Substitutions in a minibinder against a MaoC-like domain-containing protein

The target is a MaoC-like domain-containing protein from Pyrinomonadaceae bacterium.

Target sequence: MPYAGDYSFADLQEGMECEREYHVNAAVYNAFLETFGDTSRIHVDDAYAKANGFKGRIMHGAILNGFLSQFIGLHFPGPLGLLLTCDIRYLKPCYLGDKLRLKAKITQKLESRKVVVLDVSFYNEDQKYVAAKCRVKVAVMLN

Starting binder sequence: SEEEDLKYILRELSEMEEFFVEFAKENGGDVEKVKEIFSRARSFFRRNPEYGREAFELFKFLLKDTLMEMILSS

Structure prediction before any mutation:
Amino acid sequence: MPYAGDYSFADLQEGMECEREYHVNAAVYNAFLETFGDTSRIHVDDAYAKANGFKGRIMHGAILNGFLSQFIGLHFPGPLGLLLTCDIRYLKPCYLGDKLRLKAKITQKLESRKVVVLDVSFYNEDQKYVAAKCRVKVAVMLN
Amino acid sequence: SEEEDLKYILRELSEMEEFFVEFAKENGGDVEKVKEIFSRARSFFRRNPEYGREAFELFKFLLKDTLMEMILSS
């Protein structure tokens, strides 16, 4: 897959923003569920989920961590980036079929350590709310 | 083609399995569980060849993240 981003540390500045769309499609949802076998009822049983106040089965939060990991490693900063820490707060559910917009902003550039700090949000376009907020530290390797 | 994509997917999963088996050994993780997870992943893509490379490329990141967390938290 061709690289969409390829930022060196020098290219990165505080205030820079990037965003990407991610889909909670059936392939992603079911591949994760069947591979890891986490069949908690809220994730596999629409009737159970509805009885508990949701619109249907809800996506595993861990899928957002994977989307974030891909974003960091392929797009912003891309292949030179190494995710050091990730603090993620899951705020509201994502459902099968939802479109999510990941928005990232560099809030801090640490020159001596070659690290950038990003604030990231996942906005759920279909449900019209912020599904998760993240703070990540990314080391940027030398080319 | 779907057949070429599946061959690619299975090869990539085998390479990743080799890495994570060694990673589990080094970090006191459950090697047999890692192998089982990769067996289930291969089975899934064999049963769903239409999902293709694009879905698989994203799934690789989900797999890596989840395996890393599982191994290191054990």
């Amino acid at each position: 897959m061709p690289y969409a981003g390829d930022y060196s540390f020098a290219d990165l500045q505080e205030g820079m923003e990037c965003e990407r769309e991610y889909h909670v499609n059936a392939a992603v949802y079911n591949a994760f569920l069947e591979t890891f076998g986490d069949t908690s009822r809220i994730h596999v049983d629409d009737a159970y989920a509805k009885a508990n106040g949701f619109k249907g089965r809800i996506m595993h939060g861990a899928i957002l961590n994977g989307f974030l990991s891909q974003f960091i490693g392929l797009h912003f900063p891309g292949p030179l980036g190494l995710l050091l820490t990730c603090d993620i707060r899951y705020l509201k559910p994502c459902y099968l079929g939802d479109k999510l917009r990941l928005k990232a902003k560099i809030t801090q550039k640490l020159e001596s350590r070659k690290v950038v700090v990003l604030d990231v949000s996942f906005y759920n376009e279909d449900q019209k709310y912020v599904a998760a907020k993240c703070r990540v530290k990314v080391a940027v390797m030398l080319n | 083609s779907e057949e070429e994509d599946l061959k690619y997917i299975l090869r990539e999963l085998s390479e990743m399995e080799e890495f994570f088996v060694e990673f589990a050994k080094e970090n006191g993780g459950d090697v047999e569980k890692v192998k089982e997870i990769f067996s289930r992943a291969r089975s899934f893509f064999r049963r769903n060849p239409e999902y293709g490379r694009e879905a698989f490329e994203l799934f690789k990141f989900l797999l890596k993240d989840t395996l890393m967390e599982m191994i290191l938290s054990s």

The structures and binding effects described here may look plausible, but all are computed and none is measured.

1. The first round pairs Phe44Tyr with Phe61Leu. Phe44, on the binder's second helix, rests against target Asn30, Ala31 and Glu34, while Phe61, on its third, covers target Ser69, Gln70 and Leu74. The pair is predicted to diminish binding sharply, and the starting sequence remains the parent. No reliable complex emerges, so the added hydroxyl and the lost ring cannot be judged separately.

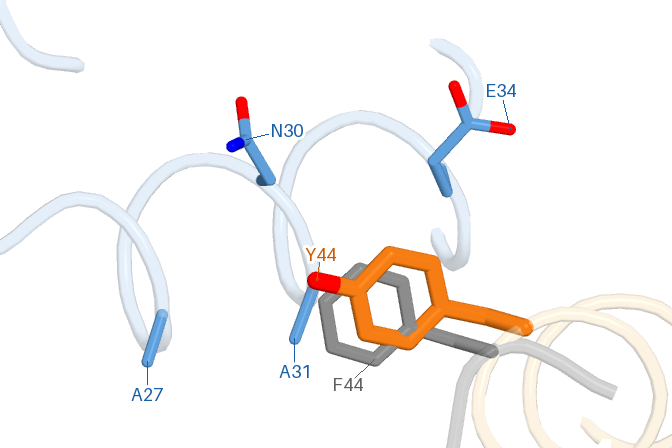
Phe44Tyr near target Ala27, Asn30, Ala31 and Glu34, with the old side chain gray, the new one orange and target residues blue. Only one of the repeated predictions is pictured each time, with dashes for its possible hydrogen bonds; only those that persist from model to model count as bonds in the text.

2. Glu57Asn shortens a third-helix side chain that only grazes target Gln70, and removes its charge. This is predicted to be neutral and is not kept. Asn57 stays just as peripheral, although binder Phe61 picks up target Gly66. The charge here seems to contribute little.

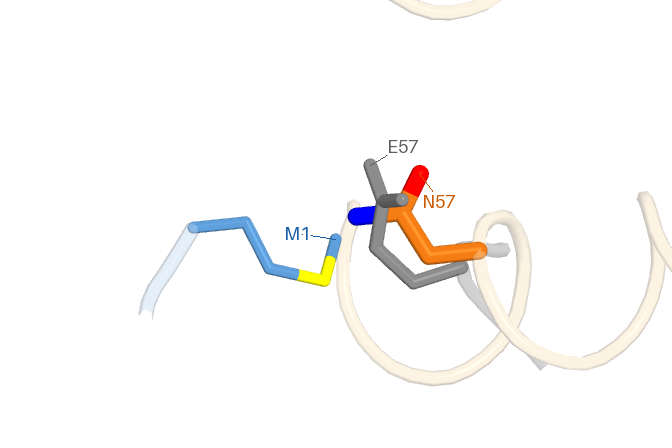
Glu57Asn, shown with target Met1.

3. Arg47Glu comes with Phe59Leu. Binder Arg47 forms a salt bridge with target Glu34, and Phe59 lies against target Ala31 and Thr35. The combination is predicted to be strongly deleterious, and the variant has no dependable placement on the target. Facing Glu34 with another acid could turn attraction into repulsion, and leucine offers less packing surface than phenylalanine. Either could be responsible.

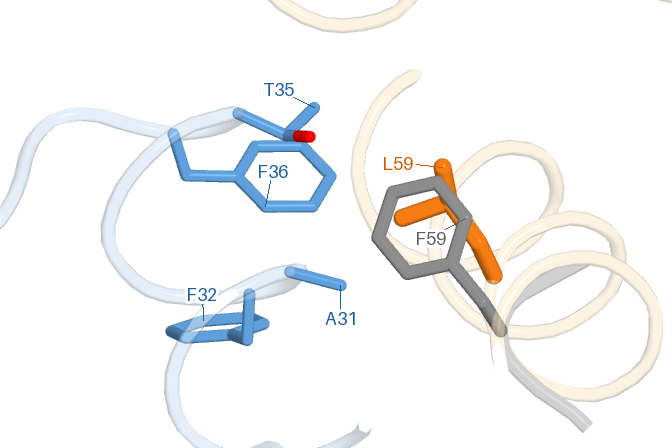
Phe59Leu beside target Ala31, Phe32, Thr35 and Phe36.

4. Ile37Val trims a second-helix residue touching target Phe36, and Tyr51Phe removes the hydroxyl from a loop residue touching target Ala27. Predicted binding is essentially unchanged, so the parent sequence stays. Val37 still reaches Phe36, and Phe51 adds target Ala31, while binder Leu58 loses target Val28. Both substitutions preserve the general shape and hydrophobic character, which probably explains the tolerance.

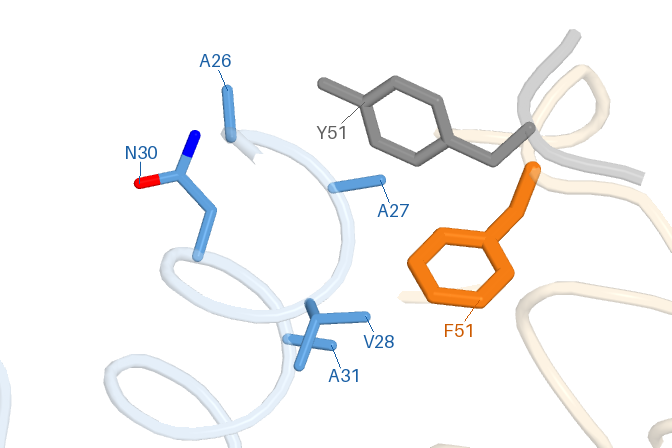
Tyr51Phe near target Ala26, Ala27, Val28, Asn30 and Ala31.

5. Leu62Arg and Leu63Ala alter neighbors on the third helix. Leu62 sits against target Ile63, Gly66 and Phe67, and Leu63 against target Phe36. Together they are predicted to diminish binding greatly, with no trustworthy bound structure. Putting a long, charged side chain into a nonpolar patch is likely to be costly, as is shortening the side chain that meets Phe36, but their shares are unknown.

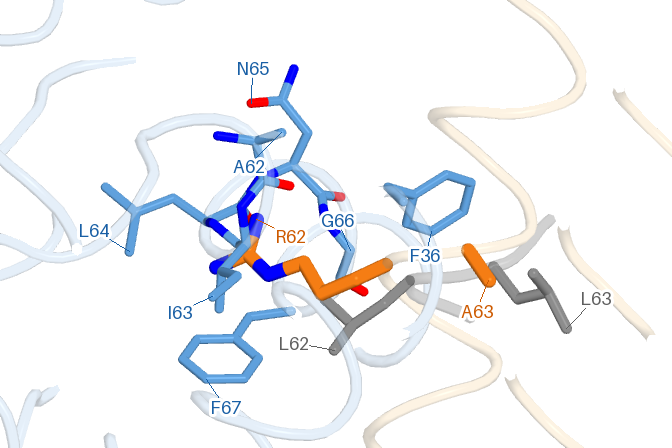
Leu62Arg and Leu63Ala, overlaid on the parent's pose, near target Phe36, Ile63, Gly66 and Phe67.

6. Leu58Asp replaces a third-helix leucine nestled among target Tyr22, Val28, Phe67 and Gln70. The substitution is predicted to be deleterious and is set aside. Asp58 makes a hydrogen bond to Gln70 but gives up the leucine's packing. In this parent sequence, the polar contact apparently does not pay for the lost hydrophobic surface.

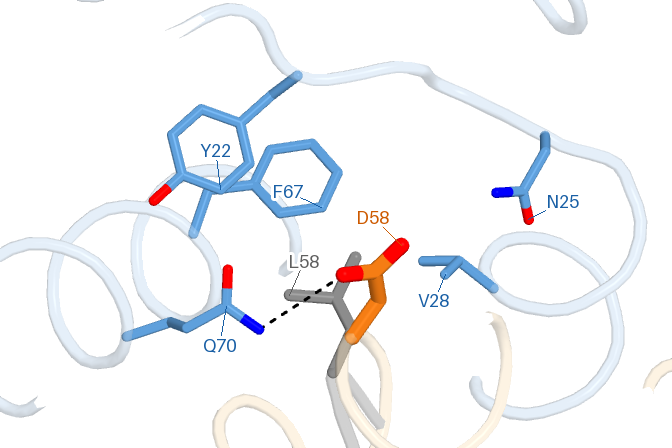
Leu58Asp among target Tyr22, Asn25, Val28, Phe67 and Gln70.

7. Ile37Glu and Tyr51Glu put acids at the binder positions that contact target Phe36 and Ala27, respectively. The predicted effect is severely deleterious, and the model cannot place the binder with any certainty. The contrast with round 4 suggests that at least one of these positions needs its nonpolar surface, since a carboxylate is a poor partner for a phenyl ring or a methyl group.

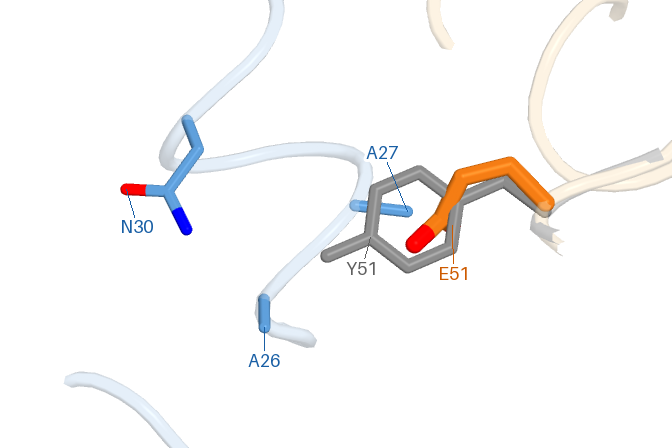
Tyr51Glu, overlaid on the parent's pose, near target Ala26, Ala27 and Asn30.

8. Ala41Leu enlarges a second-helix residue that just brushes target Thr35. On its own, it is predicted to diminish binding drastically. There is no credible complex to inspect, but a reasonable inference is that the space fits only a small side chain. Leucine may crowd the target or the binder's own helices.

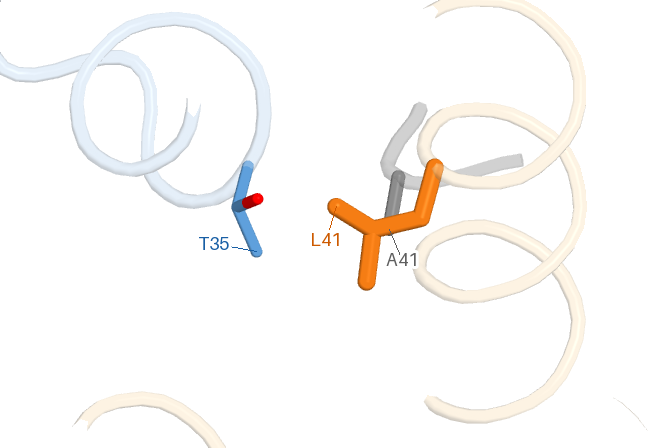
Ala41Leu beside target Thr35.

9. Glu57Gln removes the charge but keeps the length of the binder residue skimming target Gln70. The change is predicted to diminish binding. Gln57 remains at the fringe, and farther along the helix, binder Leu67 loses target Phe36. The local contacts do not explain why glutamine fares worse than asparagine did.

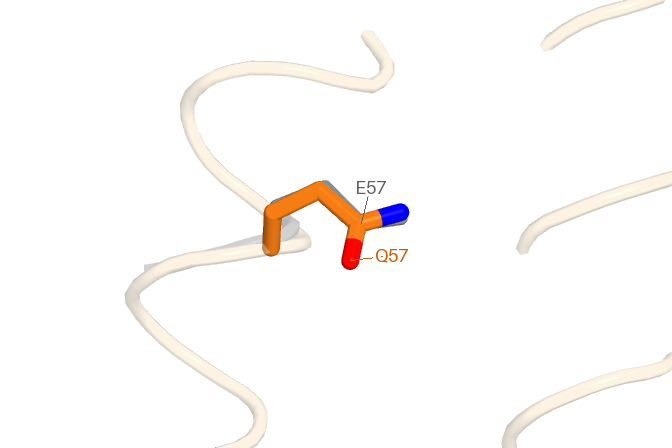
Glu57Gln, with no target residue close enough to draw.

10. Ile37Phe is combined with Leu58Val. Binder Ile37 meets target Phe36, and Leu58 contacts target Tyr22, Val28, Phe67 and Gln70. This variant is predicted to be highly deleterious, and its docking is unresolved. A ring may be too bulky at 37, or a short, branched valine may fit poorly at 58. Keeping both positions hydrophobic is evidently not enough.

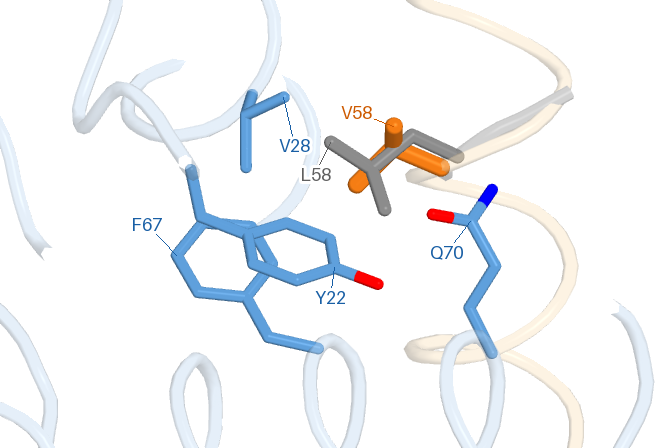
Leu58Val near target Tyr22, Val28, Phe67 and Gln70.

11. Ala41Gln and Leu62Phe enlarge two binder residues, the first marginally touching target Thr35 and the second lying on target Ile63, Gly66 and Phe67. They are predicted to diminish binding steeply, again without a convincing complex. Crowding at 41 would agree with round 8 and could suffice, so this says little about phenylalanine at 62.

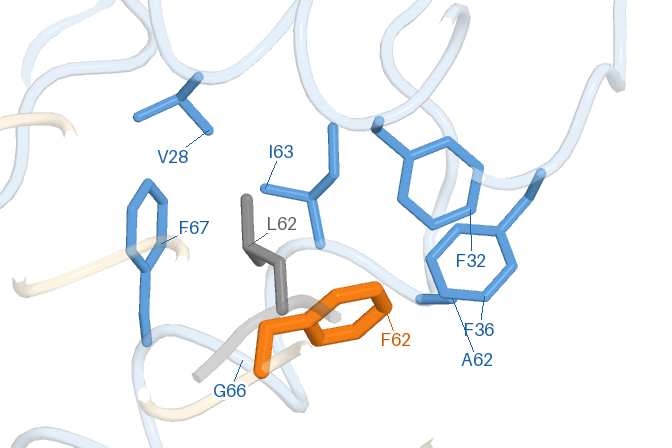
Leu62Phe among target Val28, Phe32, Phe36, Ile63, Gly66 and Phe67.

12. Leu58Asp returns, now with Leu62Val. The two binder leucines lie a helical turn apart, Leu58 on target Tyr22, Val28, Phe67 and Gln70, and Leu62 on target Ile63, Gly66 and Phe67. The pair is predicted to boost binding and becomes the parent sequence. Asp58 only lightly touches target Asn25, Val28 and Gln70, while Val62 trades Phe67 for target Phe32. Binder Phe59 also gains Phe32, and binder Phe45 gains target Ala31. Since Leu58Asp alone was predicted to be deleterious, Leu62Val makes the difference in this background. The smaller side chain may let the binder settle closer to the target helix carrying Ala31 and Phe32.

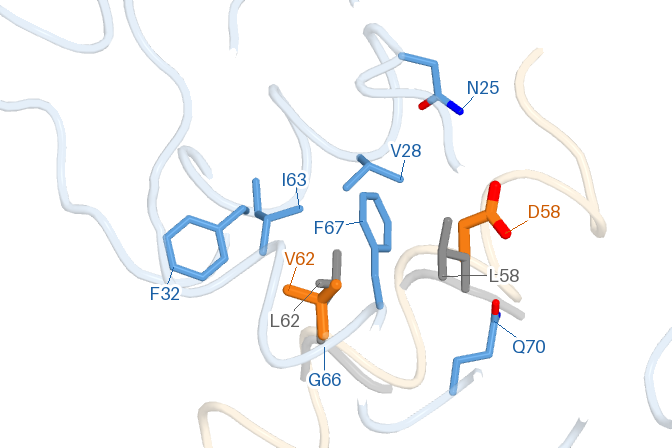
Leu62Val and Leu58Asp near target Asn25, Val28, Phe32, Ile63, Gly66, Phe67 and Gln70.

13. Phe44Tyr and Phe45Tyr add hydroxyls to adjacent second-helix rings. Phe44 contacts target Asn30, Ala31 and Glu34, and Phe45 shares Ala31. The result is predicted to be deleterious, so neither is kept. Tyr44 retains its packing and hydrogen-bonds to the backbone of target Ala27, but Tyr45 is left with only a glancing contact to Ala31. That loosening, or the cost of taking hydroxyls out of water, may outweigh the new bond.

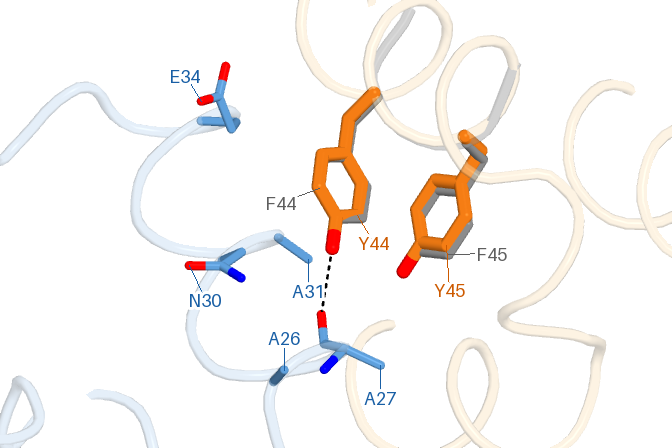
Phe44Tyr and Phe45Tyr near target Ala26, Ala27, Asn30, Ala31 and Glu34.

14. Phe59Tyr modifies the binder ring seated on target Ala31, Phe32 and Thr35. It is predicted to diminish binding. Yet Tyr59 keeps those contacts, adds target Val28, and hydrogen-bonds to Thr35 and the Ala31 backbone, while binder Val62 reaches target Phe67. The contacts alone do not account for the outcome. Possibly the hydroxyl loses more by leaving water than it recovers in this snug site.

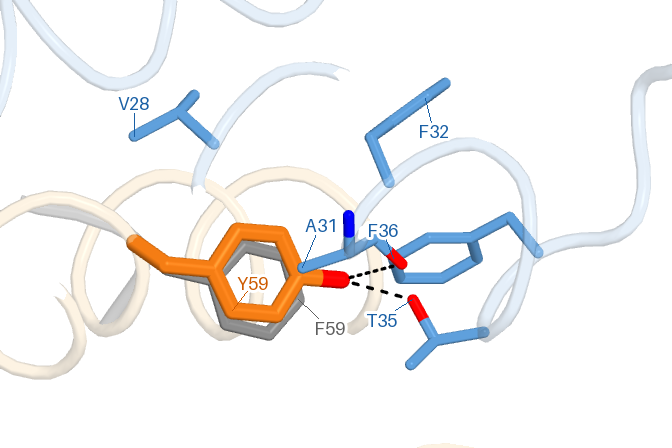
Phe59Tyr among target Val28, Ala31, Phe32, Thr35 and Phe36.

15. Phe44His and Tyr51Asp make two binder aromatics more polar. Phe44 lies on target Asn30, Ala31 and Glu34, and Tyr51 on target Ala27. This pairing is predicted to be deleterious. His44 keeps the same partners and adds a hydrogen bond to Glu34, and Asp51 still meets Ala27. The likely cost is reduced nonpolar surface over the target's alanines, though it cannot be assigned to either substitution.

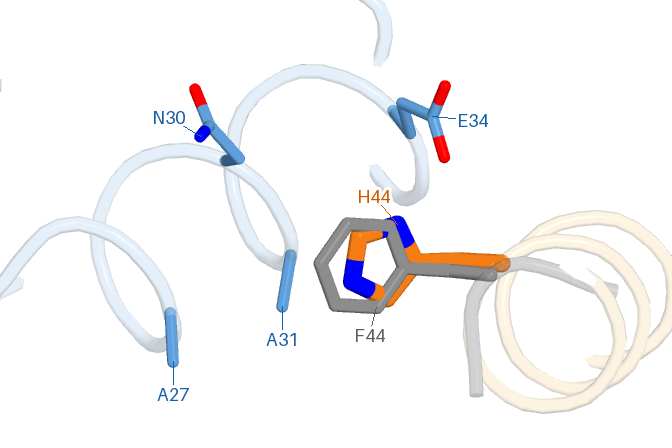
Phe44His near target Ala27, Asn30, Ala31 and Glu34.

16. Ala55Gly removes a third-helix methyl group in faint contact with target Ala27 and Val28. The substitution is predicted to be beneficial and joins the parent sequence. Gly55 itself only grazes Ala27, and the gains are nearby: binder Tyr51 now rests on target Ala26 and hydrogen-bonds to target Asn30, while binder Asp58 hydrogen-bonds to target Asn25. Glycine usually destabilizes a helix, but here the extra room may allow a closer approach.

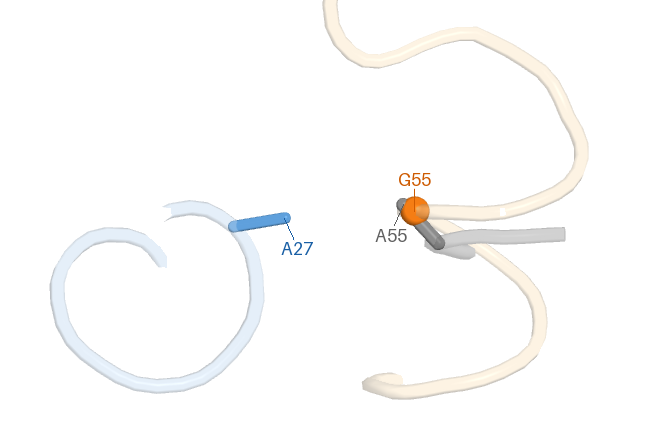
Ala55Gly beside target Ala27.

17. Phe45Tyr is paired with Phe59Val. Both binder rings touch target Ala31, and Phe59 also covers target Phe32 and Thr35. The combination is predicted to diminish binding dramatically. Tyr45 has no consistent contact with the target, and Val59 reaches only target Val28 and Ala31. Binder Asp58 exchanges its bond to target Asn25 for one to Gln70 and meets target Phe67, while binder Ile37 picks up Thr35. The binder seems to shift as the aromatic packing is lost, and either substitution could contribute.

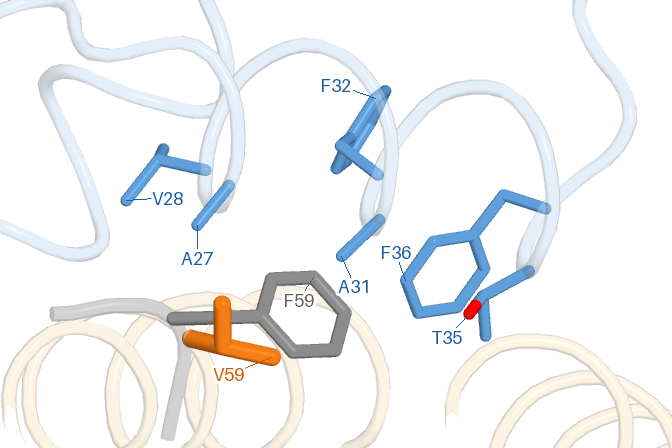
Phe59Val near target Ala27, Val28, Ala31, Phe32, Thr35 and Phe36.

18. Glu57Asn is tried again, alongside Phe61Tyr. Binder Glu57 skirts target Gln70, and Phe61 lies across target Ser69, Gln70 and Leu74. The two are predicted to boost binding, and both are carried forward. Asn57 stays marginal, while Tyr61 holds Gln70 and Leu74 but leaves Ser69. Because Glu57Asn was predicted to be neutral in an earlier parent, the tyrosine is the likelier contributor, although it is not tested alone. Its hydroxyl may suit this partly polar surface, but no new contact explains the gain.

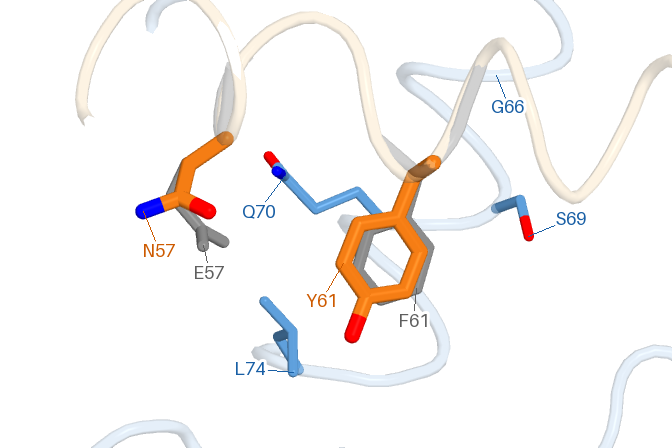
Phe61Tyr and Glu57Asn near target Gly66, Ser69, Gln70 and Leu74.

19. Phe44Met comes with Tyr51Phe. Binder Phe44 contacts target Asn30, Ala31 and Glu34, while Tyr51 rests on target Ala26 and Ala27 and hydrogen-bonds to Asn30. The pair is predicted to be strongly deleterious and is dropped. Met44 no longer reaches Asn30, and Phe51 keeps its packing but cannot form the hydrogen bond, so both positions lose hold of the same residue. Tyr51Phe may have been tolerated in round 4 because that bond had not yet formed, though the methionine could also explain the loss.

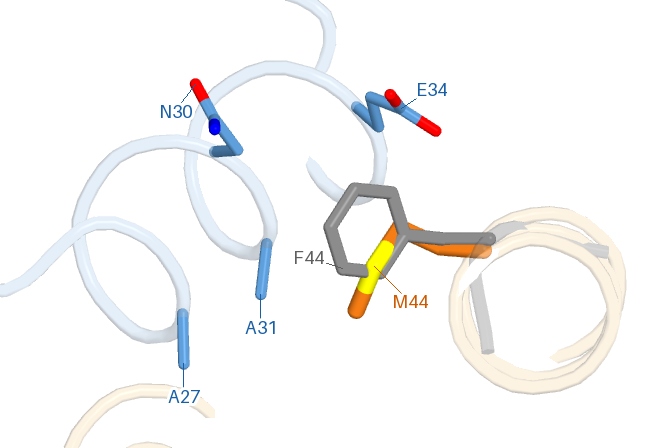
Phe44Met near target Ala27, Asn30, Ala31 and Glu34.

The best design overall is the parent sequence from round 18, carrying Ala55Gly, Glu57Asn, Leu58Asp, Phe61Tyr and Leu62Val. It is predicted to bind far better than the starting design, and its interface is modelled with confidence.

Final binder sequence: SEEEDLKYILRELSEMEEFFVEFAKENGGDVEKVKEIFSRARSFFRRNPEYGREGFNDFKYVLKDTLMEMILSS

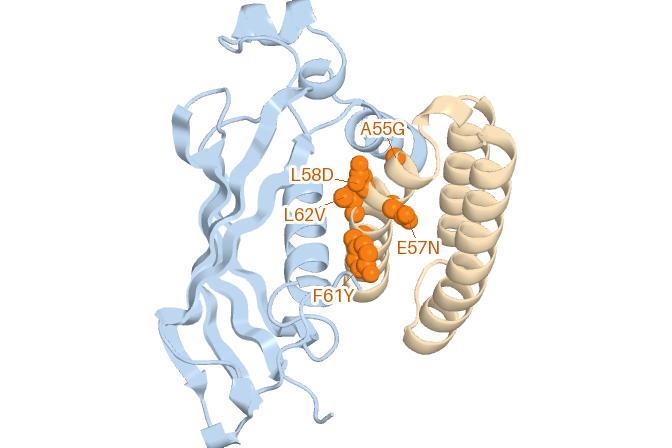
The whole final complex, with the target pale blue, the binder pale orange and side chains that differ from the start as orange spheres.

For this target, the predictions favor a closely fitted hydrophobic center. Binder Phe44, Phe45 and Phe59 gather around target Ala31, with Phe59 extending to target Phe32 and Thr35, and every variant that replaces one of these rings fares worse. Binder Ile37, Leu63, Thr66 and Leu67 surround target Phe36. Small side chains are favored where space appears tight: alanine at binder position 41, glycine at 55, and valine at 62 against target Phe32, Ile63, Gly66 and Phe67.

Around that center, the favored design uses polar groups selectively. Binder Arg47 pairs with target Glu34, Tyr51 bonds to target Asn30, and Tyr61 lies on target Gln70 and Leu74. Binder Asp58 bonds to target Asn25, but is favored only in the company of Val62. Binder Arg40 and Asp65, never varied, add contacts at target Thr35 and around target Ser69.

The predictions argue against enlarging binder position 41, or adding a hydroxyl to or shrinking the ring at 59. With less certainty, since these come from paired substitutions, they also disfavor arginine at 62 and acids at 37, 47 or 51. An extra hydrogen bond is not enough reason to make a central side chain polar, as close nonpolar fit appears to matter more to predicted binding.